The binder covers one face of ParE, a plasmid stabilization protein from Oceanospirillales. This largely hydrophobic surface runs from an N-terminal strand across a pair of helices.

Target sequence: MTCHLSTEAAQDILNIFLYGVAEYGEAKAIECHATLKSVFAFLSDNPKAASLRTEFNLPVRIHTVGAHIVVYEEDNAGIFILRVRHTHEDWT

Starting minibinder: NSSLEKRAIVEEIARKLKRELYPKLFPILLRRKKRERLDDDDDDDDDDDEDDDEIIREVVPSATRLVKIVMNFLMKLLIEYLDDQ

The two are predicted to dock like this:
Amino acid sequence: MTCHLSTEAAQDILNIFLYGVAEYGEAKAIECHATLKSVFAFLSDNPKAASLRTEFNLPVRIHTVGAHIVVYEEDNAGIFILRVRHTHEDWT
Amino acid sequence: NSSLEKRAIVEEIARKLKRELYPKLFPILLRRKKRERLDDDDDDDDDDDEDDDEIIREVVPSATRLVKIVMNFLMKLLIEYLDDQ
């Protein structure tokens, strides 16, 4: 199973990392980044893990684990990650 | 071959993201290291100290390491898209 990113999701990941370093330091940012990598691996192996959402005429799946929110769609060989968010409230 | 062209496009996107990451990351790390050194006394005007070279020497390796961590992950996902394997 493959996992690939939209340009927007790649930028989201960069911004999450920058925020974590700025607010909580590099060790916490590295830990958060490693958790996100594990989430992507899990979703690649379990592409139907999140319910299909049909809001706004474009069906997507939204997976939430810990502080991470991953918006993705299933494709023929795996997943395509559309957006990534990190809730600020879970940092503290 | 169109696969080679797609790879070149993805590598260009990755290079652009890397160029944007380091200039944003360096000032963040620099400010945190300066704050970390001054934070233990509630002193309010020691930030003119001449120790900037020492702080920069600590920050450059940290920034380089962090860029590698993030860019290795992003490049893997972007390149895997091309390979279909």

Binder helix 1 lies against target Leu14, Leu18 and Val21. Helix 2 stretches from target Glu26, past Phe17 and Phe40, to the strand around Cys3. All structures and binding effects described here are predicted by computation, not measured. Each step modifies the parent sequence, the best design so far, and is compared with it. Substitutions always refer to the binder.

## Step 1: Asp46Glu + Tyr81Trp

This pair ranks worse, and no reliable complex is predicted. In the parent, loop residue Asp46 has no lasting target contact, while Tyr81 on helix 2 rests against target His4. Tryptophan adds bulk there, but the two effects cannot be separated.

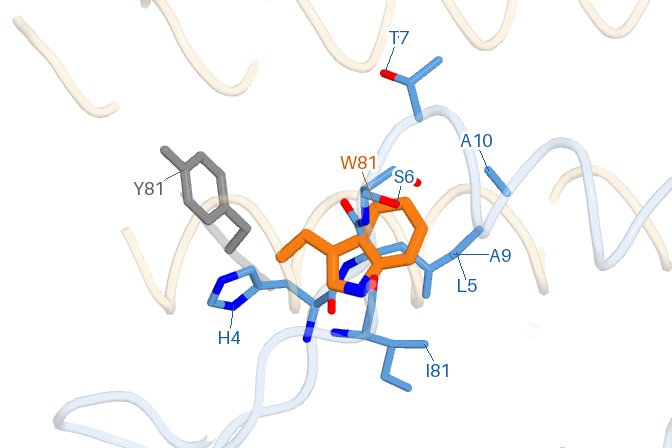
Tyr81Trp overlaid on the parent pose near target His4 and Leu5, with the old side chain gray, the new one orange and target residues blue. Each close-up shows one of several predicted models, with close polar atoms joined by dashes; the text goes by what most predictions agree on, which may be fewer bonds.

## Step 2: Glu80Asn

The ranking is essentially unchanged, so the parent stays. Glu80 on helix 2 packs against target Thr2, whereas the shorter, neutral asparagine only grazes Cys3 and His4. Binder Tyr81 gains contact with target Phe80, to no evident advantage.

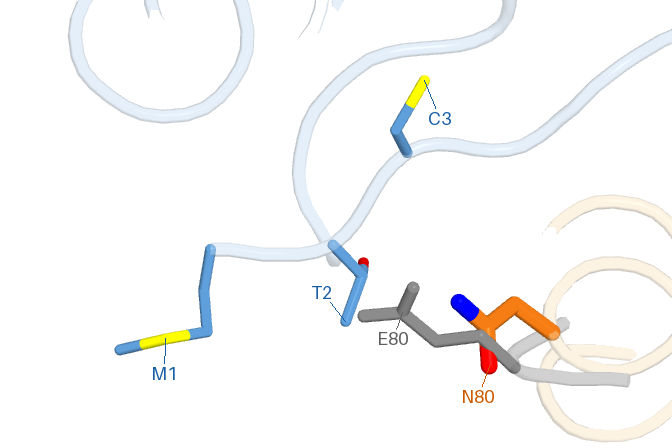
Glu80Asn beside target Met1, Thr2 and Cys3.

## Step 3: Thr64Ala + Arg65Glu + Glu80Asn

The variant underperforms in silico and has no dependable pose. Thr64 makes no steady contact, and Glu80Asn alone was neutral. Suspicion falls on helix 2 residue Arg65, whose salt bridge with target Glu26 would give way to repulsion between two acids.

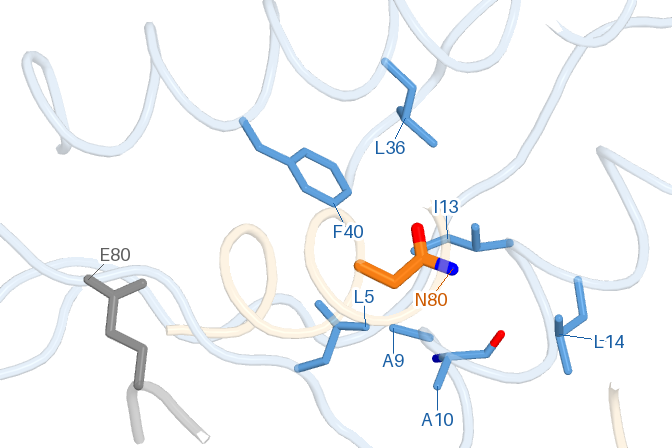
Glu80Asn overlaid on the parent pose, with target Leu5, Ala10, Ile13 and Phe40.

## Step 4: Arg19Ala + Glu58Arg + Val67Thr

These substitutions rank better and become part of the parent sequence. Position 19 on helix 1 and positions 58 and 67 on helix 2 have no steady target contact before or after. Binder Lys33 gains a salt bridge with target Glu26, which suggests an indirect benefit, though no single substitution can be credited.

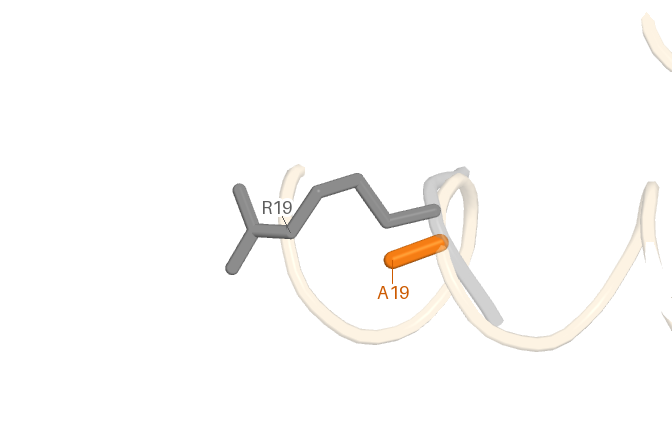
Arg19Ala, with no target residue near enough to draw.

## Step 5: Leu38Ala + Tyr81Trp

This combination ranks far worse, leaving the binding pose uncertain. Leu38 on helix 1 has no regular contact with the target, although trimming it could weaken the binder's own fold. The ring that meets target His4 also grows, so the cause is unresolved.

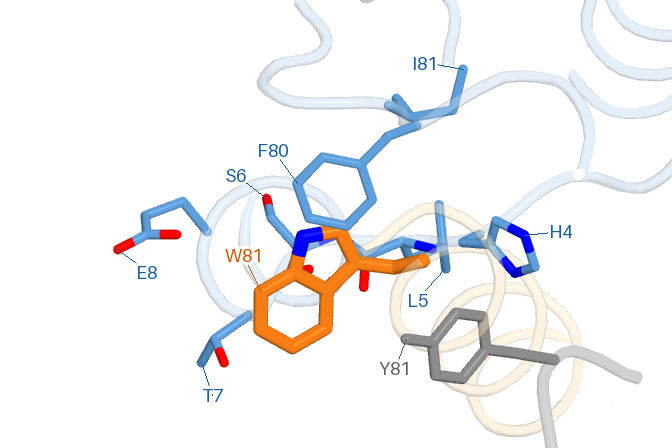
Tyr81Trp overlaid on the parent pose near target His4, Leu5 and Phe80.

## Step 6: Lys33Tyr + Asp40Ala + Tyr81Trp

In silico, the variant badly underperforms and cannot be placed with confidence. Tyrosine lacks the charge that pairs helix 1 residue Lys33 with target Glu26. That loss may matter, but so may the larger ring by target His4 or the change at loop residue Asp40, outside the interface.

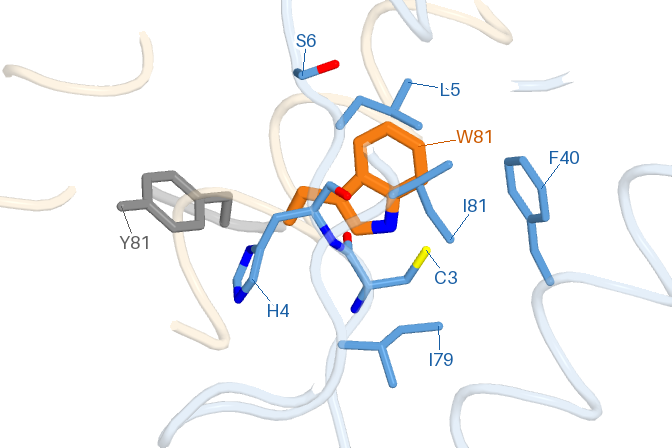
Tyr81Trp overlaid on the parent pose near target Cys3, His4 and Leu5.

## Step 7: Lys24Arg + Leu25Glu + Arg32Gly

The triple substitution ranks far worse, with no trustworthy pose. Along helix 1, Lys24 contacts target Leu18, Leu25 covers Leu18 and Val21, and Arg32 hydrogen-bonds to the Ala22 backbone. Lys24Arg is conservative, but glutamate brings charge to a nonpolar patch, and glycine removes a side chain and favors helix fraying. Either could be damaging.

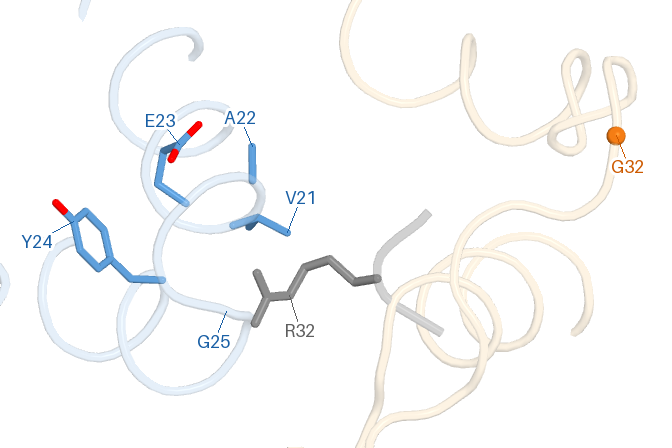
Arg32Gly overlaid on the parent pose beside target Val21 through Gly25.

## Step 8: Leu29Ala + Leu78Phe

The parent greatly outperforms this variant in silico, and the variant finds no convincing pose. Leu29 on helix 1 packs against target Val21 and Glu26, while Leu78 on helix 2 just brushes Leu5. Alanine may leave a gap, or phenylalanine may crowd its neighbors.

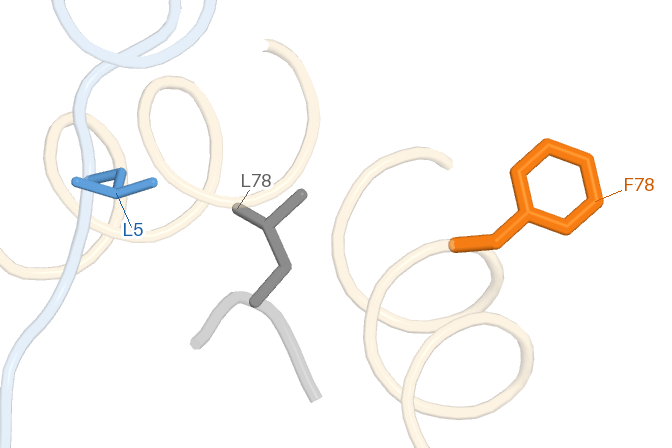
Leu78Phe overlaid on the parent pose next to target Leu5.

## Step 9: Arg32Trp + Glu80Asn

Together these rank better, and both are carried forward. Arg32 hydrogen-bonds to the target Ala22 backbone and touches Gly25. Tryptophan keeps both interactions, adding a backbone bond to Val21 and packing against Tyr24. Its flat ring plausibly suits this helix end. Asn80 lightly touches target Cys3 and His4, where Glu80 had no steady partner in this parent.

Binder Glu20 and Tyr81 also gain contacts, with target Leu14 and Phe80 respectively, while Leu29 and Lys33 lose theirs with target Glu26. Glu80Asn was neutral earlier, but on a different parent, so the credit stays with the pair.

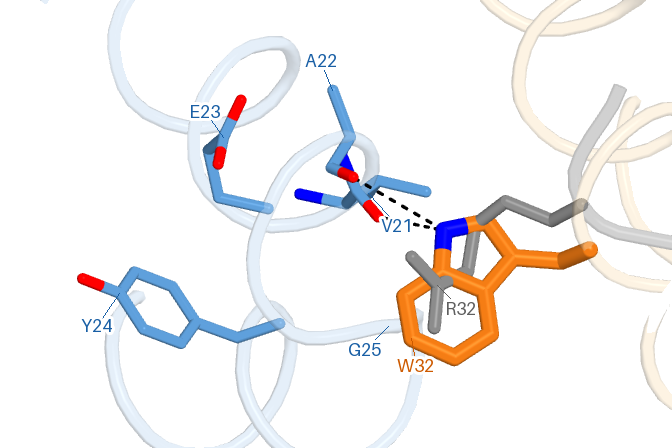
Arg32Trp against target Val21, Ala22, Tyr24 and Gly25.

## Step 10: Leu25Ser + Arg65Thr

This design ranks far worse, and its placement is unreliable. Leu25 sits against target Phe17, Leu18 and Val21, a patch that small, polar serine would cover poorly. Threonine cannot replace the salt bridge from Arg65 to target Glu26. Both losses could contribute.

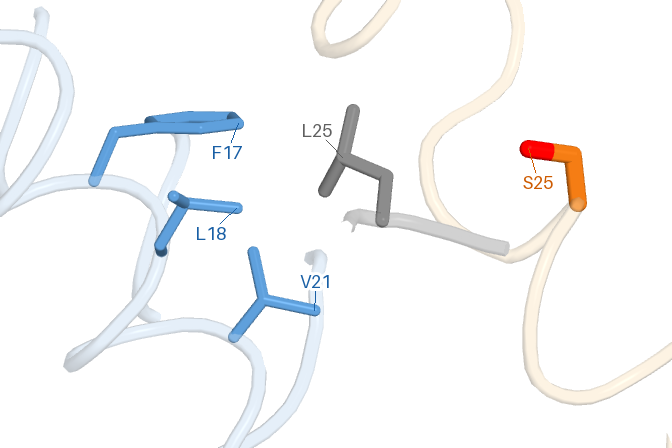
Leu25Ser overlaid on the parent pose by target Phe17, Leu18 and Val21.

## Step 11: Leu21Val + Leu66Phe + Tyr81Phe

The result underperforms severely in silico, without a credible pose. Leu21 on helix 1 contacts target Leu14 and Leu18. Leu66 on helix 2 fits among target Phe17, Glu26 and Ile30, and Tyr81 meets His4 and Phe80. All three replacements are hydrophobic, suggesting that shape matters too, although the lost hydroxyl could also count.

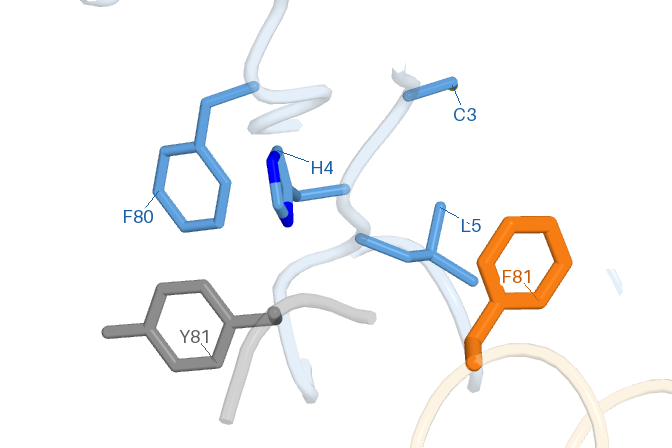
Tyr81Phe overlaid on the parent pose near target His4 and Phe80.

## Step 12: Met75Tyr

This single substitution outperforms the parent in silico and is retained. Neither side chain at this helix 2 position makes steady target contact, but binder Asn80 now hydrogen-bonds to the target Cys3 backbone. Tyrosine may help by subtly repositioning the helix.

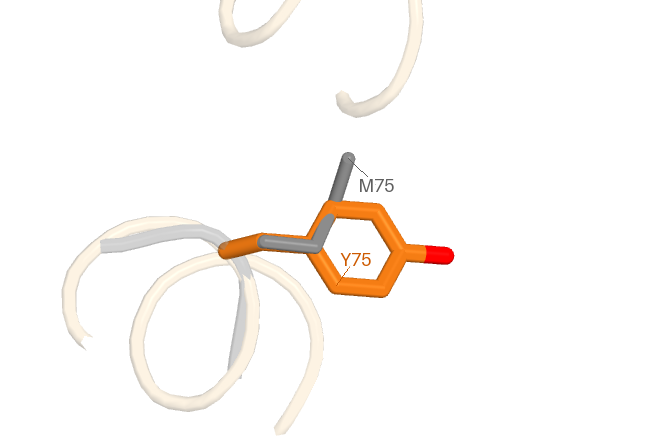
Met75Tyr, with no target residue within drawing range.

## Step 13: Leu29Phe

The variant ranks far worse and yields no reliable complex. Leu29 packs against target Val21, and a rigid aromatic ring may not fit the same space. Along with the alanine variant in step 8, this suggests a preference for leucine's size and shape.

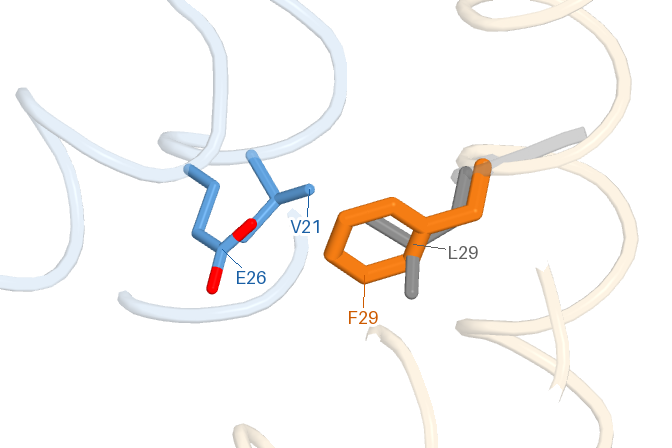
Leu29Phe overlaid on the parent pose near target Val21 and Glu26.

## Step 14: Trp32Arg + Tyr81Trp

The pair ranks about level with the parent and is not adopted. Arginine keeps the contacts with target Ala22 and Gly25 but gives up Val21 and Tyr24. Trp81 only skims target His4. Binder Ile69 gains target Ile30, while Leu78 loses Ala10. Both substitutions are thus tolerable together, and Trp81 is not harmful in every setting.

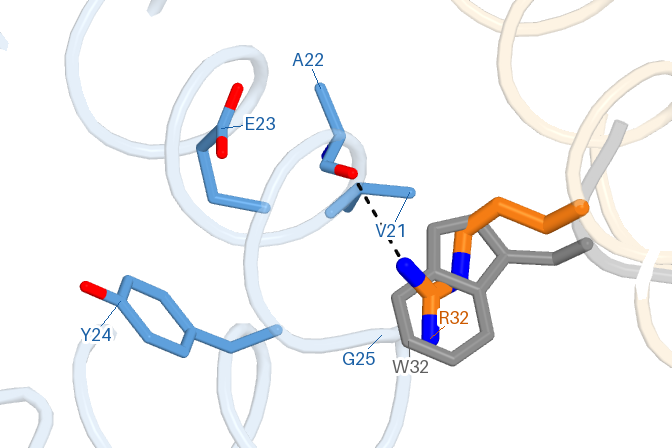
Trp32Arg beside target Val21, Ala22, Tyr24 and Gly25.

## Step 15: Phe73Met + Tyr81Trp

This variant ranks better and becomes the parent sequence. Phe73 on helix 2 packs against target His33, Lys37 and Phe40. Methionine keeps all three and also reaches Ile13, perhaps because its flexible chain follows the surface more closely. Binder Ile69 and Val70 gain contacts with target Ile30 and His33, respectively. Trp81 makes only faint contact with target His4, but neither substitution is isolated.

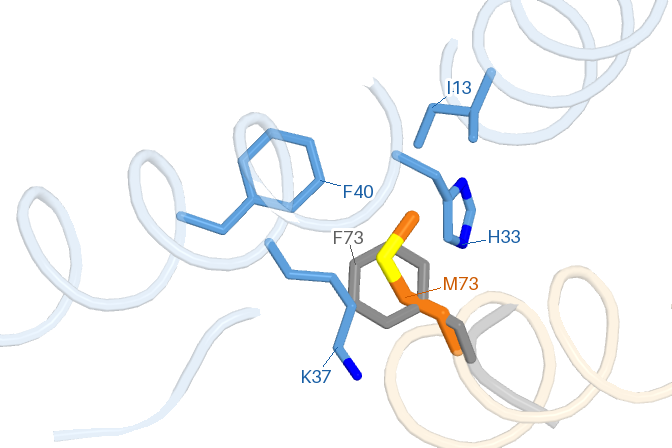
Phe73Met among target Ile13, His33, Lys37 and Phe40.

## Step 16: Trp32Arg + Glu36Ala + Asp84Ser

These changes rank far worse, leaving no dependable pose. The tryptophan spanning target Val21 to Gly25 is lost, though arginine was tolerated in step 14. Glu36 on helix 1 has no steady target partner. Loop residue Asp84 hydrogen-bonds to target His4 but lies near the like-charged Asp75, so serine could cost a bond while easing repulsion. The contacts do not settle the cause.

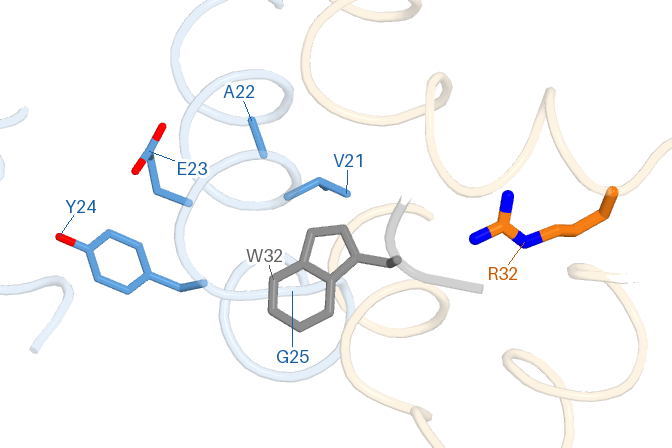
Trp32Arg overlaid on the parent pose beside target Val21 through Gly25.

## Step 17: Leu25Tyr + Met73Trp

In silico this pair greatly underperforms, and its pose is uncertain. Leu25 contacts target Phe17, Leu18 and Val21, while Met73 lies among target Ile13, His33, Lys37 and Phe40. Large rings may overfill either site.

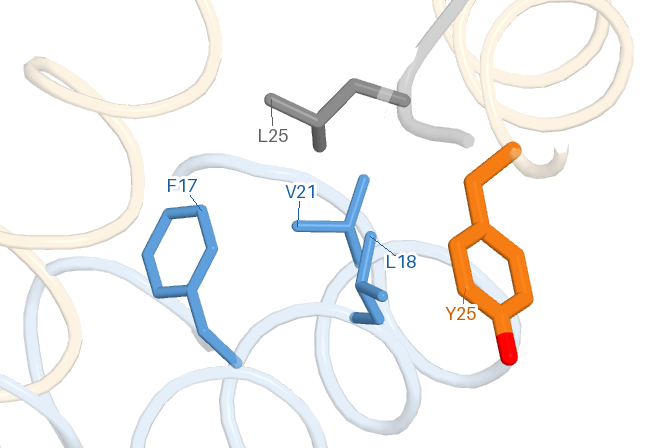
Leu25Tyr overlaid on the parent pose by target Phe17, Leu18 and Val21.

## What the predictions favor

The best design comes from step 15 and carries Arg19Ala + Arg32Trp + Glu58Arg + Val67Thr + Phe73Met + Met75Tyr + Glu80Asn + Tyr81Trp. It ranks far better than the start, with a confidently predicted interface.

Final sequence: NSSLEKRAIVEEIARKLKAELYPKLFPILLRWKKRERLDDDDDDDDDDDEDDDEIIRRVVPSATRLTKIVMNMLYKLLINWLDDQ

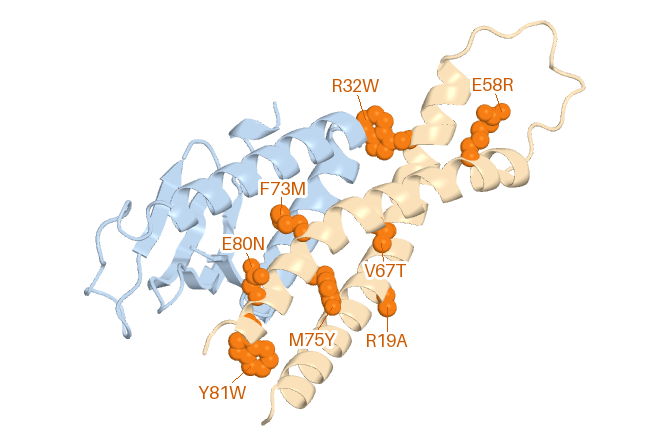
The final complex, with the target pale blue, the binder pale orange and side chains changed from the start as orange spheres.

The predictions favor medium-sized nonpolar side chains through the middle of the interface. On helix 1, binder Leu17, Leu21, Leu25 and Ile28 cover the target from Leu14 to Ala22. On helix 2, Leu66, Ile69 and Val70 cover target Phe17, Ile30 and His33, while Met73, Leu74 and Leu77 continue over Ile13, Phe40 and Leu5.

At the edges, the favored design has a positive Arg65 facing target Glu26, and Trp32 bonding to the backbone of target Val21 and Ala22. Binder Glu20, Asn80 and Asp84 supply hydrogen bonds to target Gln11, the Cys3 backbone and His4, respectively. Outside the interface, Tyr75 is favored over methionine.

The clearest substitution to avoid is Leu29Phe. The predictions also discourage charged, small polar or bulky replacements for Leu25, loss of the charge on Arg65, and larger rings at binder positions 66 and 73, although these all underperform in combination with other changes.